Substitutions in a minibinder against type III pantothenate kinase

The target was bacterial type III pantothenate kinase.

Target sequence: MSQSNLYIDIGNSAIKWRTSDSKVFLEDIENFSITALNQSSTAWLSAVAHSDIVQDITTHFETINIIKTQKIFGNLTLSYDDPSMLGADRFLAMLGAINHFPNNPLLVIDIGSAITFDVIDKNGLHHGGLIMPGIKALRGSFEKFKTSDLSVSLKGYANNTDDAWKQGTYSMMISAINHQIESFQSNFSDGVVTICGGKVKEIKKELPKSIELFDNLVLDGLESYSHSMG

Starting binder sequence: DDDDEDDEDVLEQVLRILRYAKKSPFYSPRYQVERIHAYDFPPAQLKRALEKAKKIDPALFSAELAKRLEALADGDEAALD

Backbone model:
């Protein structure tokens, strides 16, 4: 029987998983079935929501490791006043990014139901971060204009209310992301910008070509964490 | 404009990605393909870039990696298996 670890990232809207040898699988939370998960004796889990799904997964595996944020782990030192208040997904994404680029300052961006930014200097010291609403939250934020349409396009000024709202909210998101990239690069000339998340492929033409794209840094962080724990 | 990215930009990115991925503690031919896949390069541009990259740095390309990257450029999701 070959040993294999399953790495699972449960976010607010989606669940993502992989083994060390598989691609990243993704499913919306409302469509998820436990039978979709790879066979494995051991699971490593990051969860920021959906305790019911966490419980189902826990009974499905012989060994489960639910990861909590730590102030210091490996080369990472967090700046948060209370490390338990920094989500495990952000902690693990930073670990994943450091493991990929151990000698560079890092801006770690995750584009999901929220957009998160975390800055790490070349010595692994976290300088803090930001949390912004994702496109779904932005488009639901104003009752009069709210829409479930998540399509994205920068087509300039619009001539009807629906397009004005959609183009305006997309412009807010892209402008905020690019501002943080530009600010980081101004402060860290050897800095590396890492980005992952469900919408990245749809928006990457609006972003600098120098960014480092990943399918999921949280899963990479989980794998790195598992190797340290054995 | 003409293409979202010109061919030399794609080539430079492909070489950067593959070189860095080879040094990763997660290294495998599948991992290197996954890193390229994350960028969603237009298939024709990726194919041209891979042909040039093989000539520039043939040591990057094991037989398995070359096979998987060709599959990826042809749109075959089995490249990631």

All structures and effects described here came from computational prediction of the interface, and none was measured.

The first variant carried Y31H in the binder's second helix, where the tyrosine had lain against target H100 and hydrogen-bonded to it. Computed binding went up, and the substitution was kept. The histidine only grazed target S20 and E223, while binder H37 gained a hydrogen bond to target D215. The smaller ring may have let the helix settle more favorably.

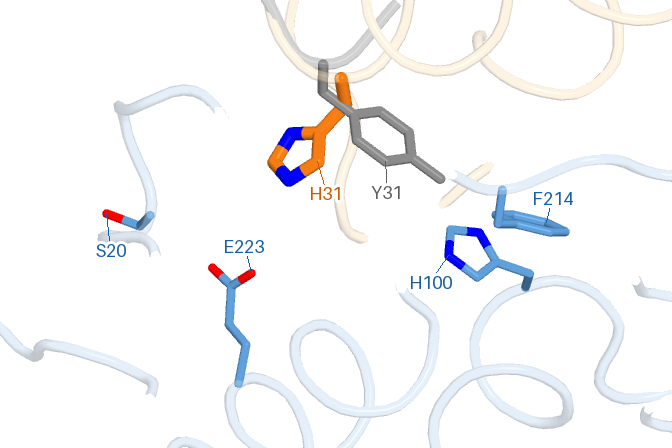
Y31H is shown with target S20, H100, F214 and E223, with the old side chain in gray, the new one in orange and target residues in blue. Each close-up shows one of several predicted models, with close polar atoms joined by dashes; the text goes by what most predictions agree on, which may be fewer bonds.

R30G removed a second-helix arginine that rested on target D21 and S22 and hydrogen-bonded to the backbone of target S20 and S22, but also lay near the positive target R18. Computed binding was essentially unchanged, so the arginine stayed. Glycine scarcely reached target D21, while new hydrogen bonds joined binder H31 to target E223 and the backbones of binder L80 and target K23. These bonds and the relief of charge repulsion may have offset the lost contacts.

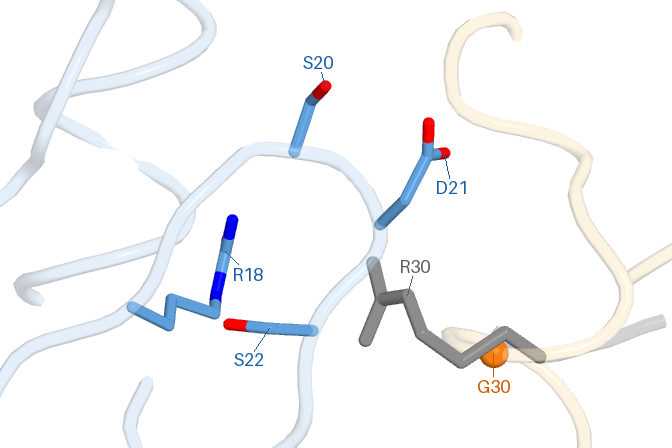
R30G is shown with target R18, S20, D21 and S22.

D2L/R30Y replaced the same arginine along with a first-helix aspartate that had no stable target contact. Again computed binding held about level, and neither substitution was kept. Binder L2 found no lasting partner, Y30 lay against target D21 and S22, and binder D81 gained a salt bridge to target K23. Since both glycine and tyrosine were tolerated, the arginine's hydrogen bonds appeared dispensable.

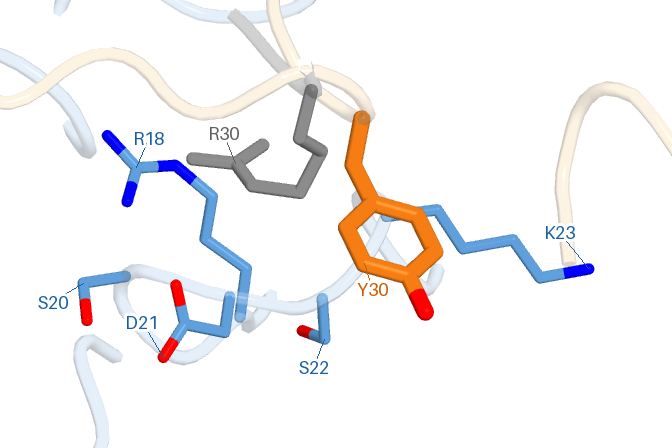
R30Y is shown with target R18 and the target loop from S20 to K23.

In R16V/H37N/L80G, the original residues had supplied a salt bridge to target E212, a hydrogen bond to target D215 and packing against target K23, respectively. Computed binding fell sharply, and the variant was discarded. The binder could no longer be placed reliably, so its new contacts were unknown. Loss of the salt bridge was a plausible cause, although the three effects could not be separated.

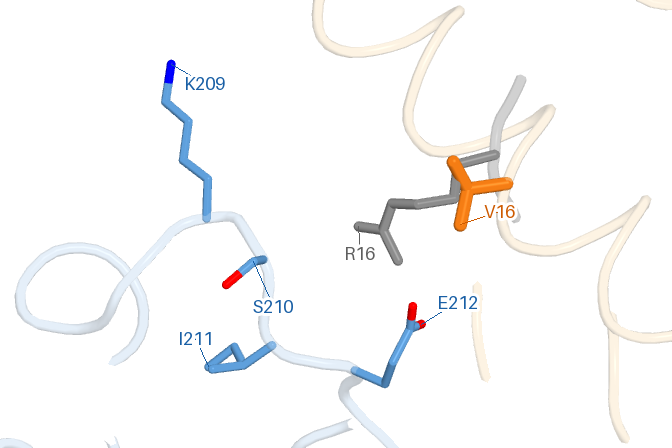
R16V is shown with target K209, S210, I211 and E212.

Y39R/D40G altered the end of the second helix and the following loop. Binder Y39 had packed against target E212 and L213 and hydrogen-bonded to E212 and the backbone of I211 and L213, while its own backbone bonded to target K204. Binder D40 had touched target K201. A large drop in computed binding followed, leaving no dependable arrangement of the complex, and the pair was rejected. Removing a well-connected ring while making the binder more positive near two target lysines was probably unfavorable.

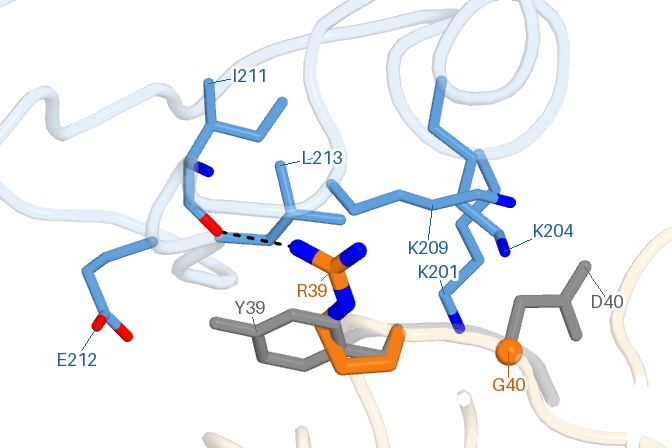
Y39R/D40G is shown with target K201, K204, I211, E212 and L213.

The next variant was R16E/Y20W/R30N. Binder R16 had paired with target E212, Y20 had contacted target F101 and the backbone of target H100, and R30 had held the target loop from S20 to S22. Computed binding went far down, the binder's position became uncertain, and the variant was set aside. Glutamate facing target E212 would turn attraction into repulsion, though the bulky tryptophan or the asparagine might also have contributed.

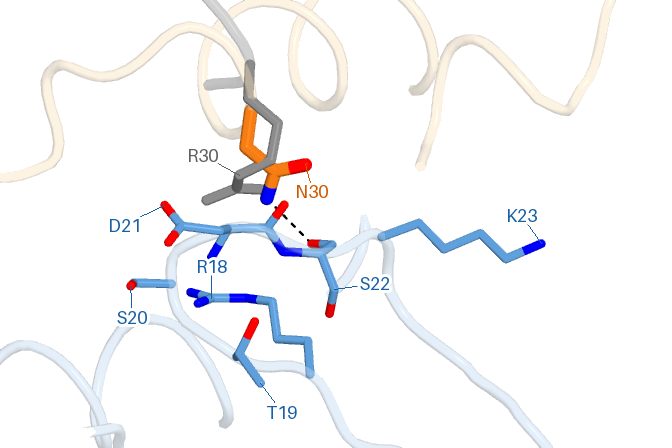
R30N is shown with the target stretch from R18 to K23.

H37D/Y39I replaced the histidine bonded to target D215 and the tyrosine bonded to target I211, E212 and L213. This pair lowered computed binding greatly and was not retained. No trustworthy complex emerged, but chemistry suggested two liabilities: aspartate could repel target D215, and an isoleucine side chain cannot make hydrogen bonds.

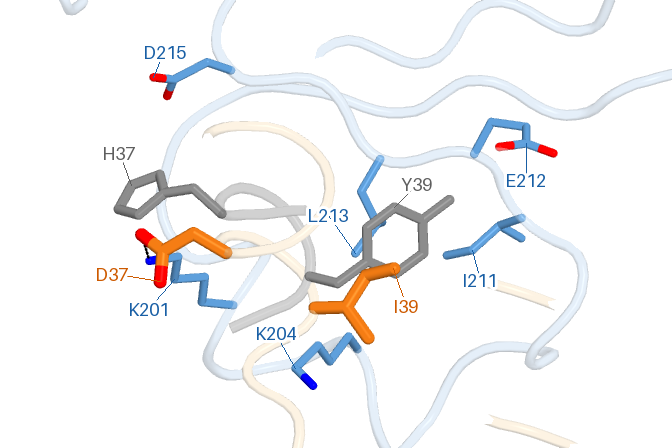
H37D/Y39I is shown with target K201, K204, I211, E212, L213 and D215.

R30L/A38P/F41Y changed the arginine beside target D21 and S22, an alanine nestled against target L213 and F214, and a loop phenylalanine that brushed target K204. Computed binding dropped steeply, with no well-defined placement, so the best design so far still carried only Y31H. Proline was the likeliest culprit, because it lacks the backbone amide hydrogen used in a helix and could have distorted the turn bearing binder Y39.

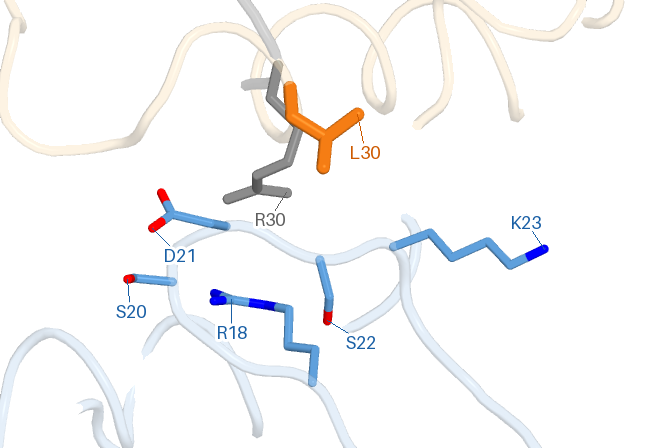
R30L is shown with target R18, S20, D21, S22 and K23.

Y20S/H37R/R68K involved three helices. Binder Y20 had leaned on target F101 and bonded to the backbone of target H100, H37 had bonded to target D215, and R68, in the fourth helix, had no regular partner on the target. Computed binding rose substantially, making this the best design so far. Binder S20 only skimmed target F101, R37 lightly touched target K23 and K201, and K68 made no stable contact.

Elsewhere, binder H31 gained a hydrogen bond to target E223, and binder E34 settled against target K23. Binder R30 lost both its unfavorable proximity to target R18 and its bonds to the backbone of target S20 and S22. Because the new side chains did so little directly, the gain may have come from an adjusted fit, which could not be credited to any one substitution.

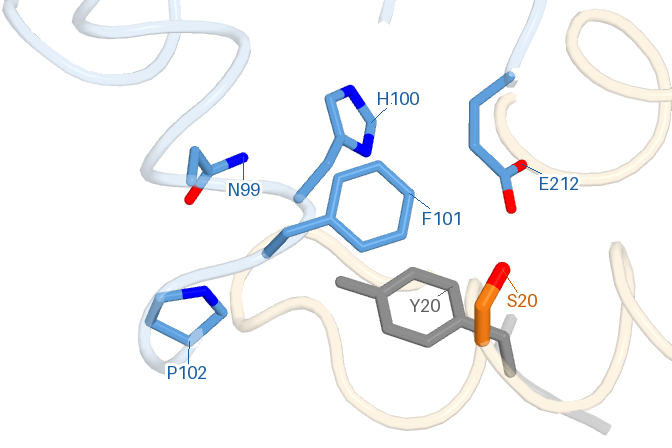
Y20S is shown with target N99, H100, F101, P102 and E212.

On this background, S24E/D40E changed two loop residues, a serine in marginal contact with target N99 and H100 and the aspartate against target K201. Computed binding went down, and both were left as they had been. Binder E24 had nevertheless packed against target H100 and hydrogen-bonded to it, and E40 had formed a salt bridge with target K201. Binder A38 lost its packing against target L213, but the contacts did not clearly explain the decline.

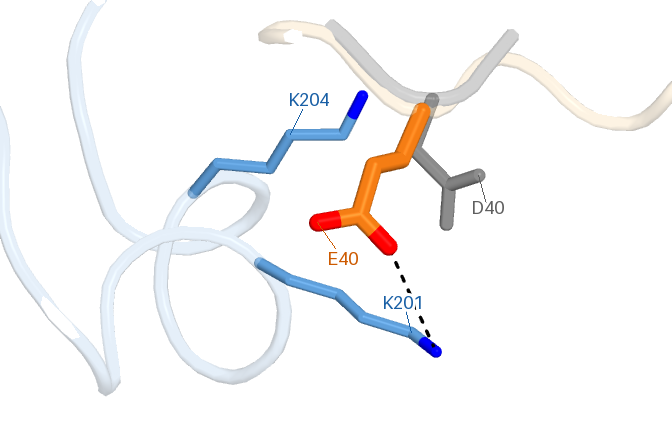
D40E is shown with target K201 and K204.

D9E/Y39N lengthened a first-helix aspartate that formed a salt bridge with target K209 and replaced the tyrosine bonded to target I211, E212 and L213. The result was a large decrease in computed binding, and the pair was dropped. Binder E9 preserved the salt bridge. N39 kept the backbone bond to target K204 and the packing against target L213, but lost the tyrosine's other hydrogen bonds, probably because asparagine was too short. Binder R30 also returned to the vicinity of target R18, and binder E34 lost its packing against target K23.

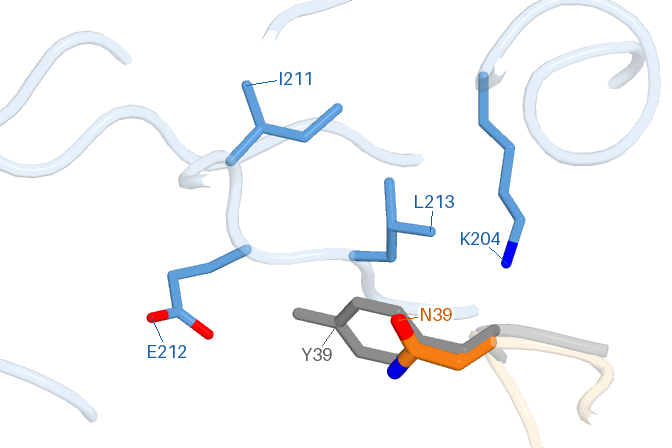
Y39N is shown with target K204, I211, E212 and L213.

R30E/Y39T exchanged the same tyrosine together with the arginine lying on target D21 and S22. Computed binding fell far below that of the best design so far, which was retained. The prediction gave no reliable contacts. Threonine has a hydroxyl group, but presumably held it too near the backbone to substitute for that of tyrosine; the glutamate's share in the loss was unknown.

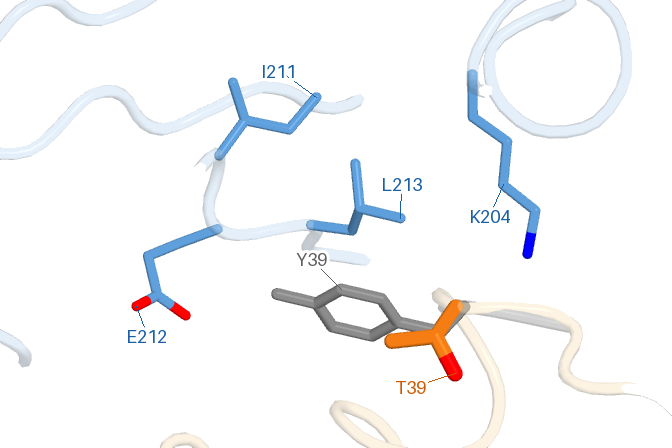
Y39T is shown with target K204, I211, E212 and L213.

Y27R/K54Q changed a loop tyrosine and a third-helix lysine, neither of which consistently touched the target. Computed binding increased, and both substitutions were carried forward. The new residues made no lasting target contacts either, and binder A38 lost its packing against target L213, so the contacts offered no explanation for the gain.

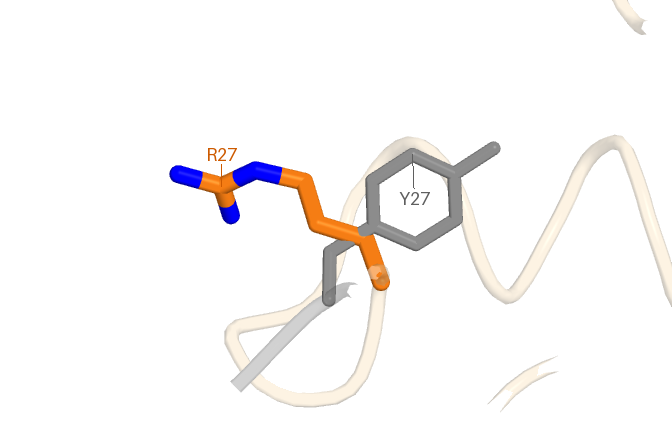
Y27R is shown with no target residue near enough to be drawn.

Next came R16D/S20D/E34I. By this stage binder R16 paired with target E212, touched target S210 and hydrogen-bonded to the backbone of target K209 and I211. Binder S20 grazed target F101, and binder E34 lay against target K23. Computed binding plunged, no convincing complex was predicted, and the variant was rejected. A short, negative aspartate at position 16 would be unlikely to preserve the arginine's network, although the other substitutions may have added to the damage.

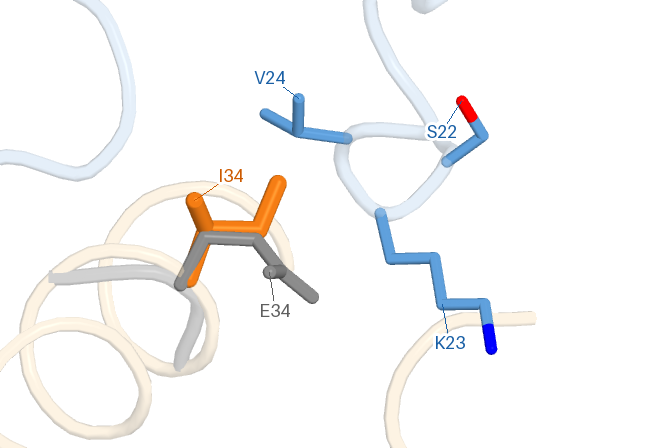
E34I is shown with target S22, K23 and V24, with the variant superimposed on the earlier design's pose.

R27Y/H31N/R37E restored the loop tyrosine in place of an arginine without steady contacts, replaced the histidine bonded to target E223, and reversed the charge of an arginine that just reached target K23. Computed binding was much lower, and none of the three was kept. Binder Y27 met target H100 and hydrogen-bonded to target D220, but N31 and E37 made only glancing contacts. Other contacts shifted too, with binder R30 losing its bond to the backbone of target D21. Loss of the bond to target E223 and a disturbed fit may have outweighed the additions.

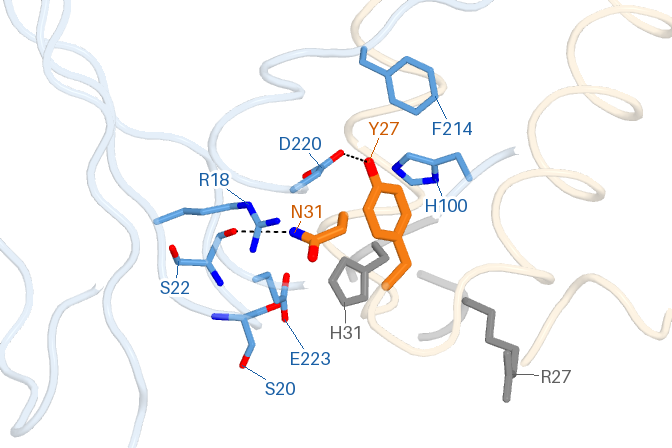
R27Y/H31N is shown with target R18, S20, S22, H100, D220 and E223.

Q13E placed a negative charge on the first helix, where glutamine had made faint contact with target K209. Computed binding declined, so glutamine was retained. The glutamate touched that lysine just as faintly and formed no salt bridge. Despite some gains elsewhere, binder R16 lost its bond to the backbone of target K209 and its packing against target S210, suggesting that the nearby acid had drawn the arginine out of position.

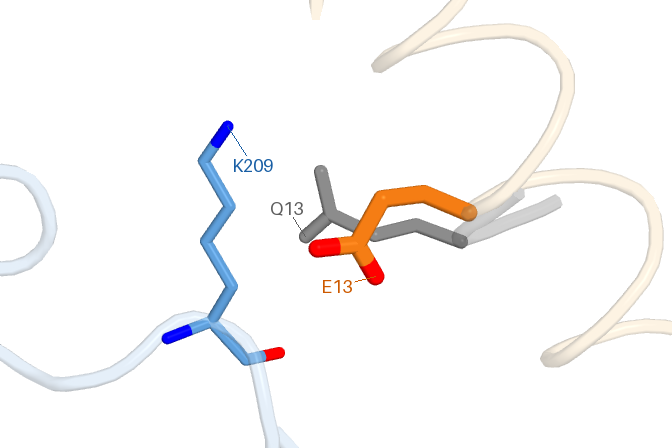
Q13E is shown with target K209.

The best design overall therefore carried Y20S/Y27R/H31 in place of the original three tyrosines, together with H37R/K54Q/R68K. Its computed binding was far above that of the starting design, and its interface was predicted with confidence.

Final binder sequence: DDDDEDDEDVLEQVLRILRSAKKSPFRSPRHQVERIRAYDFPPAQLKRALEKAQKIDPALFSAELAKKLEALADGDEAALD

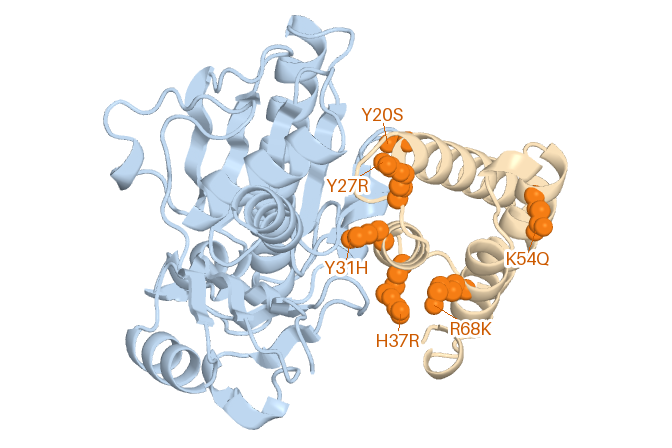
The whole final complex is shown with the target in pale blue, the binder in pale orange and the side chains that differ from the start as orange spheres.

The predictions favored a binder anchored on the target segment from K209 to F214. Tyrosine at binder position 39 supplied packing and hydrogen bonds there, and arginine at 16 joined target E212 and the nearby backbone. Every variant replacing either had much lower computed binding, although each also carried other substitutions. Binder D9 paired with target K209, binder R35 paired with target E212, and the small binder A38 fitted against target F214. On a second patch, the aromatic binder F26, which was never varied, lay against target N99, H100, D220 and E223, while histidine at binder position 31 bonded to target E223 and was preferred to tyrosine.

Serine at binder position 20 and arginine at 37 were favored as part of a group, and position 30 tolerated glycine or tyrosine. The predictions argued against glutamate at 13 and, with less certainty about individual causes, against acids at 16 or 37, proline at 38, paired glutamates at 24 and 40, and short or positively charged side chains at 39.